# Shaping a minibinder against a Marinoscillum DinB family protein

The target is a DinB family protein from Marinoscillum: MNRKIQVHYDRLQAGKESLFRQLQPCSEDQLRWKPMGNQWSVLQVLDHLHFAESGSLNYCKKKLLAGDQMPRASLFNSVRMEVYDIILYSRIKIKAPAVVISPSNERNLEEMKSLFDQTSDDLKAFLDEYPDEFLNKGIYKHPMAGRITLPAMVKFFNAHLIHHRHQINRLLHQQA

The starting design is a 78-residue minibinder: DDELDKYITIVIIEELDGYYRITIILFRRDEDDPDKYKFIVKKSFEVPEDNTGNLFKKLDKALDELFEEAEEKEKEEQ

The predicted pose of the binder on its target:
Amino acid sequence: MNRKIQVHYDRLQAGKESLFRQLQPCSEDQLRWKPMGNQWSVLQVLDHLHFAESGSLNYCKKKLLAGDQMPRASLFNSVRMEVYDIILYSRIKIKAPAVVISPSNERNLEEMKSLFDQTSDDLKAFLDEYPDEFLNKGIYKHPMAGRITLPAMVKFFNAHLIHHRHQINRLLHQQA
Amino acid sequence: DDELDKYITIVIIEELDGYYRITIILFRRDEDDPDKYKFIVKKSFEVPEDNTGNLFKKLDKALDELFEEAEEKEKEEQ
């Protein structure tokens, strides 16, 4: 794995481990509880995080087939992504897009951990074999930043995890 | 990768009475001294704490203006 990606992958894994450690003592009722007004439960936030990452990885696997014909990431998109990451790390509450498929509330914490671990292993395998010559390619299409590089995508996964960890913390606080 | 190495972006988030102020500041590395940075441009916008629905729209506009101004300043220096 290229060092530019490795630092973000290691941070992402540590963040996931910390999150599941935080949730381990929670009861299933706490994790499935839905606040009023169409808000997500903790388990639904986890389901969203999982499918966001697995879907993004699948997109990249397909896009890699284009090889040298992958578009380049622009400096403009890279700076946009950096600014969006900083906002996502912050505690500013951001409303989800209006057209979002509701995440599942059916899986328990152990099942979600298993899915997270599987996606982490699949991501690692992809990142380990990613050619250094493609590091500047815009392999991932971010819905707000546009075409970004693979290192920027993994960095975004960290910001996305932290953003939703703030949401999970608010859900747990509402139940206290 | 040398494109990101040319620039440093600073984001300042201020929590004020009833709103957030977000400031984006762009610096460029000095070509002759890698330890020095030149201020290029900054843009600020506000969003109410109780209605952040327009945050990303305002952010997109601020970033577009910031890059347009940065390109103009770089042309003037060359």

The site centres on a largely hydrophobic helical stretch of the target, from Leu75 to Ile87, with charges at Arg80 and Glu82. Target loops add Ile92, Ile94, Asn136 and Met144. The binder meets this surface with two strands, a helix and loops, including its N-terminal segment. All effects on binding described here, like the structures themselves, are computed predictions rather than laboratory measurements.

## Candidate 1: Tyr20Phe, Phe56Gly, Leu59Phe, Leu63Gln

Tyr20Phe in the second strand, with Phe56Gly, Leu59Phe and Leu63Gln in the helix, gives a large predicted loss against the starting design. Originally, Tyr20 rests on target Ile92, Phe56 on target Tyr84, Ile94 and Met144, and both leucines around target Val83. The variant cannot be placed reliably, so its contacts are unknown. Removing an aromatic ring and putting flexible glycine in a helix is plausibly costly, but no replacement can be singled out.

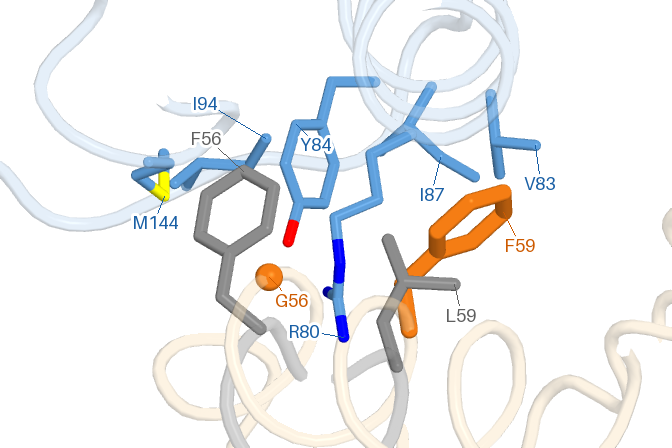
Leu59Phe and Phe56Gly laid onto the earlier pose, with old side chains gray, new ones orange, and target residues, including Val83, Tyr84 and Met144, blue. Only one of the repeated predictions is pictured each time, with dashes for its possible hydrogen bonds; some don't hold up in repeat predictions, and the text doesn't count them.

## Candidate 2: Glu3Asp

Predicted affinity increases with Glu3Asp in the N-terminal loop, making this the running best. Either acid only grazes target Leu75. The neighbouring binder Leu4, however, leaves target Ser78 for Ala73, Ser74 and Asn136, so the shorter side chain may help indirectly by letting the loop settle differently.

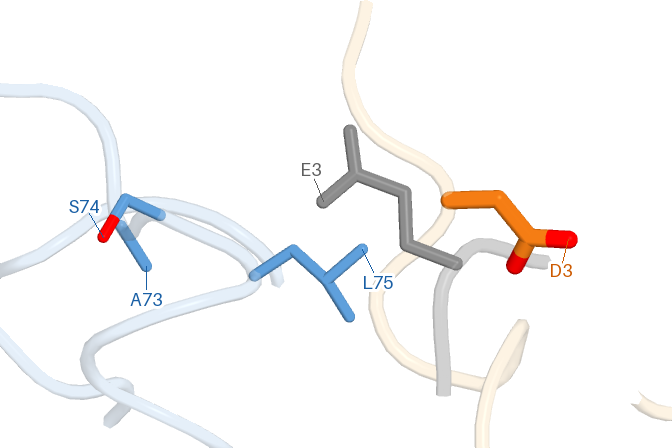
Glu3Asp beside target Ala73, Ser74 and Leu75.

## Candidate 3: Asp60Trp

Asp60Trp in the helix leaves predicted affinity about the same and is not kept. Aspartate forms a salt bridge with target Arg80 and a hydrogen bond to Tyr84. Tryptophan lies against both and reaches target Met144, hydrogen bonding to its backbone, while binder Leu55 loses target Ile92. The new packing seems only to repay what is given up.

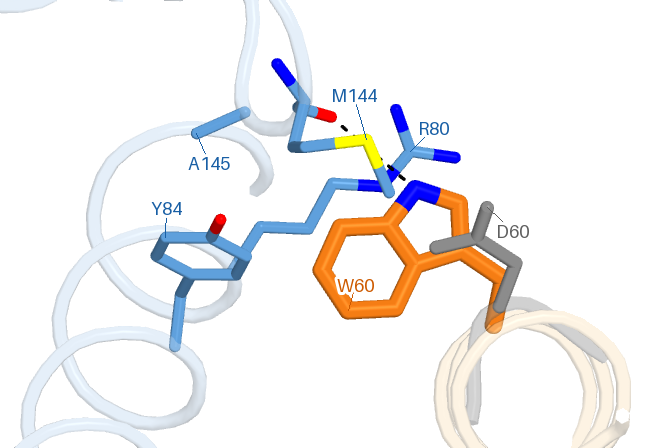
Asp60Trp with target Arg80, Tyr84, Met144 and Ala145.

## Candidate 4: Ile13Leu

Ile13Leu in the first strand brings a predicted gain and is carried forward. The side chain keeps target Ile92 but exchanges Ile87 for Ile86. Elsewhere, binder Asp5 gains a salt bridge to target Lys4, and binder Thr9 takes over from Tyr7 against target Val79. Moving the side chain's branch outward by one carbon may seat the whole strand better.

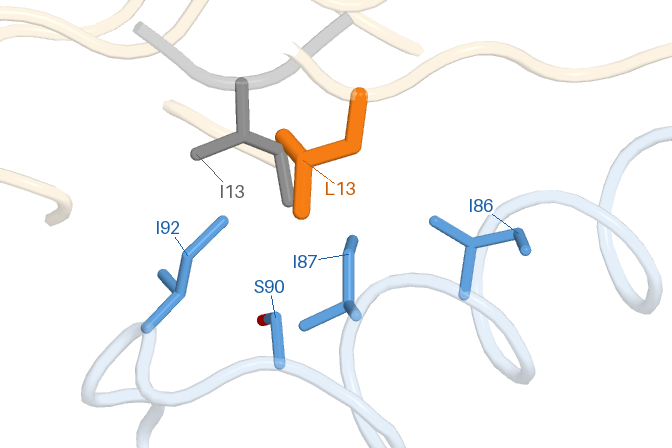
Ile13Leu among target Ile86, Ile87, Ser90 and Ile92.

## Candidate 5: Tyr7Phe, Leu55Ile, Phe56Tyr, Leu63Ile

Combining Tyr7Phe in the first strand with Leu55Ile, Phe56Tyr and Leu63Ile in the helix makes little predicted difference, so the running best stands. Binder positions 7 and 63 keep their partners, Ile55 adds target Ile92, and Tyr56 loses target Ile94. These conservative replacements may each be tolerated, or their effects may cancel.

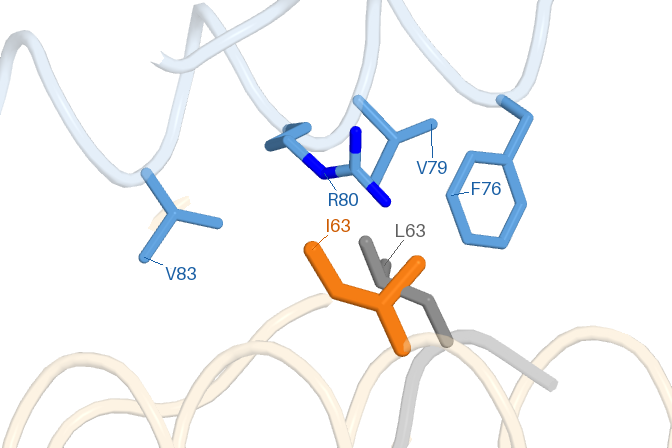
Leu63Ile facing target Phe76, Val79, Arg80 and Val83.

## Candidate 6: Leu4Tyr, Asp5Ser, Thr9Tyr, Thr52Met

With Leu4Tyr, Asp5Ser and Thr52Met in the loops and Thr9Tyr in the first strand, predicted affinity decreases sharply, and the set is dropped. Ser5 lacks the aspartate's salt bridge to target Lys4 and hydrogen bond to Asn136. Met52, having no hydroxyl, loses the hydrogen bond to the backbone of target Lys93. Tyr4 lies on target Ser74 and Leu75, and Tyr9 spreads along the target helix, yet binder Leu13, Ile22 and Ile24 lose hydrophobic partners. Both the missing polar links and the added bulk could contribute.

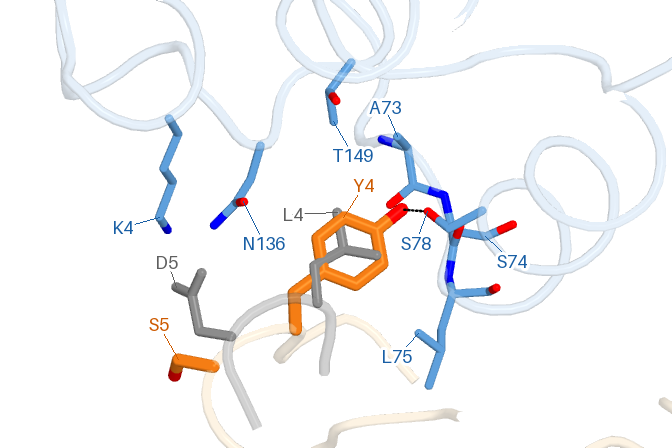
Leu4Tyr and Asp5Ser near target Lys4, Ser74, Leu75 and Asn136.

## Candidate 7: Leu4Ile, Tyr7Asn, Gly53Asp, Leu55Ile

Leu4Ile and Gly53Asp in the loops, Tyr7Asn in the first strand and Leu55Ile in the helix together yield a predicted gain, and all enter the running best. Ile4 keeps target Ala73 and trades Leu75 and Asn136 for Ser74 and Ser78. Asn7 still meets target Leu75, while position 53 has no stable partner before or after. Ile55 now spans target Ile87 and Ile92, an attractive hydrophobic fit, but it did so in candidate 5 without a net benefit. The credit therefore stays with the group.

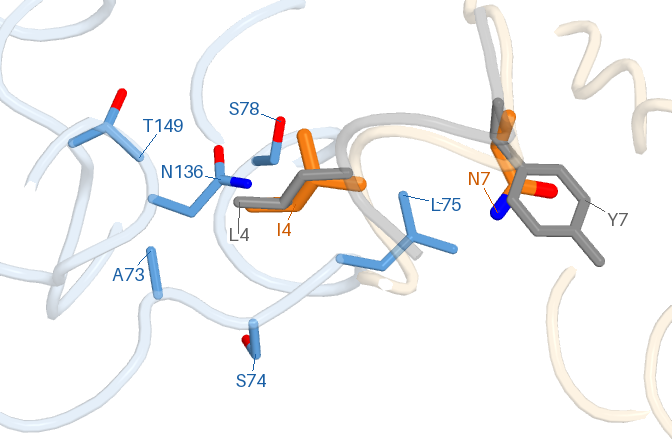
Leu4Ile and Tyr7Asn beside target Ala73, Ser74, Leu75 and Ser78.

## Candidate 8: Leu63Met

Predicted affinity holds about steady with Leu63Met in the helix, and leucine stays. Both side chains sit against target Phe76, Val79 and Arg80, suggesting that this patch accepts different nonpolar shapes of similar size.

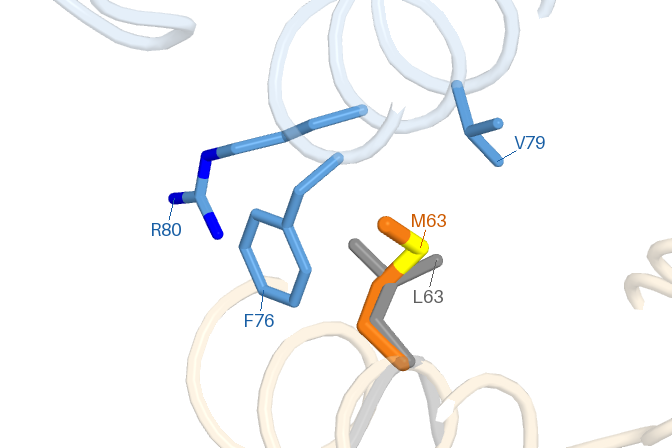
Leu63Met against target Phe76, Val79 and Arg80.

## Candidate 9: Asp5Glu

Asp5Glu in the N-terminal loop is predicted to be roughly neutral and is not adopted. Glutamate retains the salt bridge to target Lys4 but loses the hydrogen bond to Asn136. Charge may matter more here than exact length.

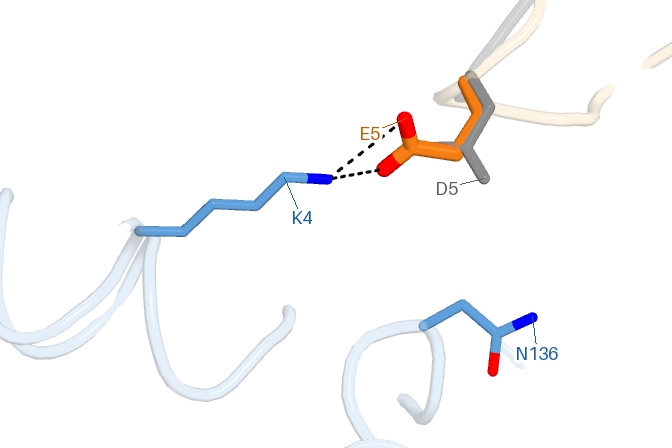
Asp5Glu with target Lys4 and Asn136.

## Candidate 10: Asp64Phe

Asp64Phe in the helix produces no appreciable predicted change, so aspartate remains. Each residue merely brushes target Phe76. The ring apparently sits too far toward the rim to bury useful surface.

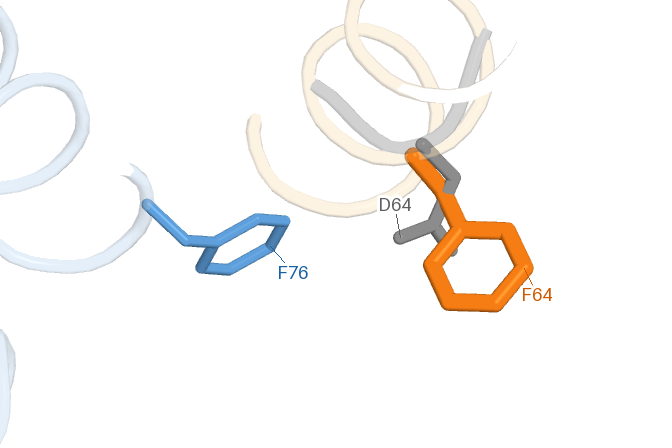
Asp64Phe near target Phe76.

## Candidate 11: Asp2Leu

After Asp2Leu near the N-terminus, predicted affinity is much as before, and the running best is unchanged. A glancing contact with target Arg72 becomes one with Leu75. Binder Ile4 shifts to target Asn136 and binder Asp5 gains a salt bridge with target Arg72, suggesting that the loop has several comparable arrangements.

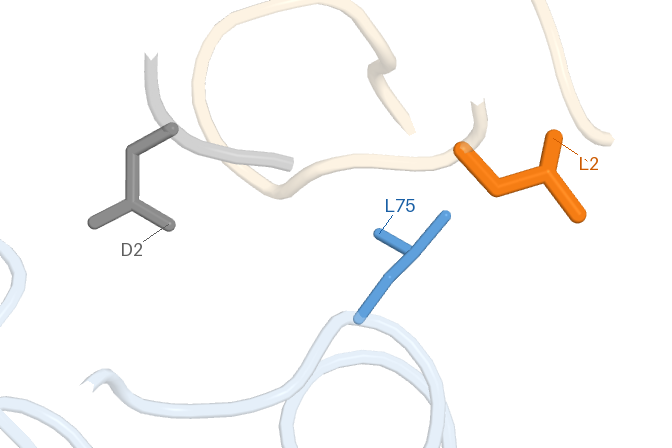
Asp2Leu near target Leu75, with the old binder laid onto the new pose.

## Candidate 12: Leu13Arg

Leu13Arg in the first strand causes a large predicted loss and is discarded. Leucine nestles against target Ile86 and Ile92, whereas arginine finds no lasting partner. The binder shifts, and its Asp5 loses target Lys4 and approaches the like-charged Glu82. The likely cause is that a long, charged side chain cannot be accommodated on this nonpolar patch.

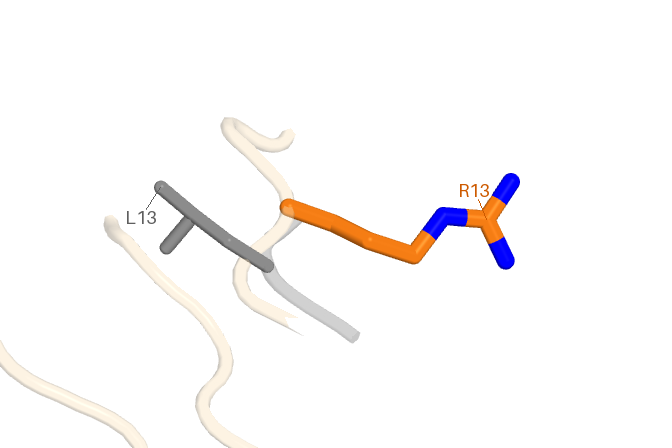
Leu13Arg with the old binder laid onto the new pose, where no target residue is near enough to be drawn.

## Candidate 13: Thr9Val

Thr9Val in the first strand decreases predicted affinity, so threonine is retained. Valine keeps target Val79 but loses Glu82. Since the replacement swaps a hydroxyl for a methyl at nearly constant size, polarity probably suits this spot beside the acid, although no hydrogen bond is evident.

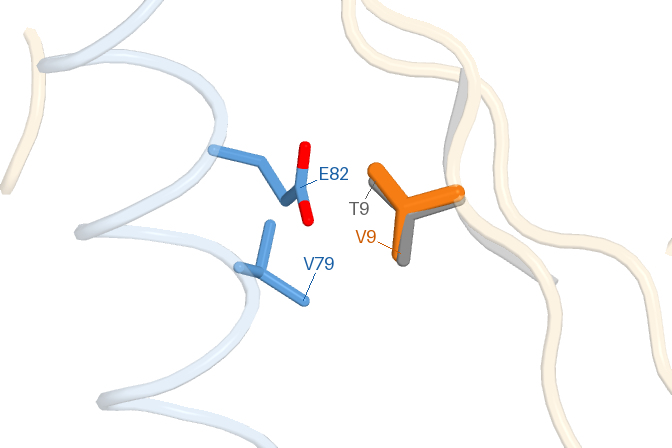
Thr9Val beside target Val79 and Glu82.

## Candidate 14: Leu63Glu

Leu63Glu in the helix results in a predicted loss and is set aside. Glutamate keeps leucine's partners, target Phe76, Val79 and Arg80, and even adds a salt bridge and a backbone hydrogen bond with Arg80. The contacts alone do not explain the result. Stripping water from a carboxylate beside nonpolar residues may cost more than the new bonds return.

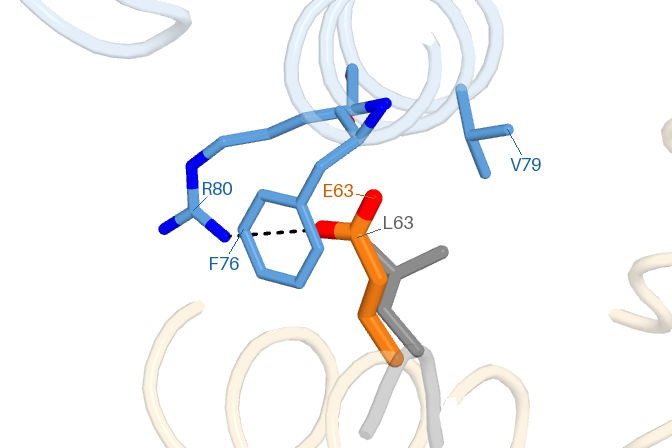
Leu63Glu against target Phe76, Val79 and Arg80.

## Candidate 15: Asp3Trp, Tyr20Ile, Phe56Lys, Leu59Gln

When Asp3Trp in the N-terminal loop and Tyr20Ile in the second strand join Phe56Lys and Leu59Gln in the helix, predicted affinity decreases steeply, and none is kept. Trp3 leans on target Leu75, and Ile20 preserves the contact with target Ile92. Lys56, however, loses target Ile94 and only skims Tyr84 and Met144. Gln59 reaches target Arg80 and Tyr84 but places a polar side chain against Val83. As in candidate 1, a less hydrophobic helix face is a reasonable suspect, though the replacements are not tested separately.

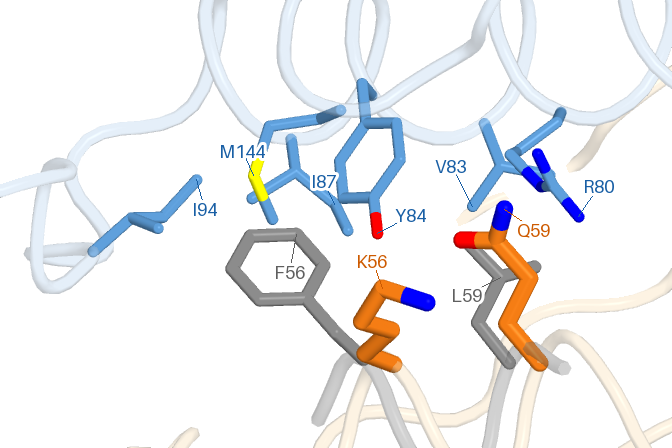
Phe56Lys and Leu59Gln near target Arg80, Val83, Tyr84, Ile94 and Met144.

## The resulting design

The overall best is candidate 7: DDDIDKNITIVILEELDGYYRITIILFRRDEDDPDKYKFIVKKSFEVPEDNTDNIFKKLDKALDELFEEAEEKEKEEQ

It carries Glu3Asp, Leu4Ile, Tyr7Asn, Ile13Leu, Gly53Asp and Leu55Ile. Together they give a large predicted gain over the start, with a confidently modelled interface.

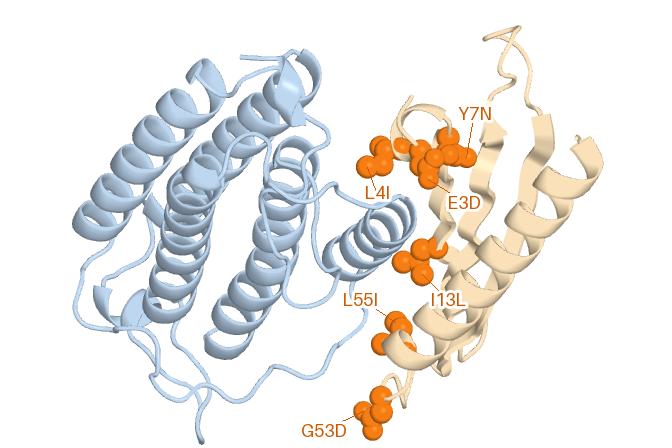
The final complex, with the target pale blue, the binder pale orange and side chains that differ from the start as orange spheres.

## What this target wants from a binder

The predictions favor a continuous hydrophobic face. On the binder's strands, Val11, Leu13, Tyr20, Ile22 and Ile24 cover target Val83, Ile86, Ile87 and Ile92, with leucine preferred to isoleucine at position 13. On its helix, Ile55, Phe56, Leu59, Leu63 and Phe67 extend that cover from target Ile94 to Phe76. Position 63 suits a medium nonpolar side chain, and position 56 appears to suit an aromatic one, though that evidence comes only from combined replacements.

Around this face, the favored design keeps well-placed polar groups: an acid at position 5 for target Lys4, Thr9 beside target Glu82, and Thr52 bonded to the backbone of target Lys93. Binder Asp60 pairs with target Arg80, although tryptophan did about as well there.

The predictions argue against arginine at position 13, glutamate at 63 and valine at 9, and more tentatively against removing hydrophobic side chains from the helix face. Extra hydrophobicity at peripheral positions 2 and 64 brings no predicted benefit. Matching the local chemistry appears to matter more than adding contacts.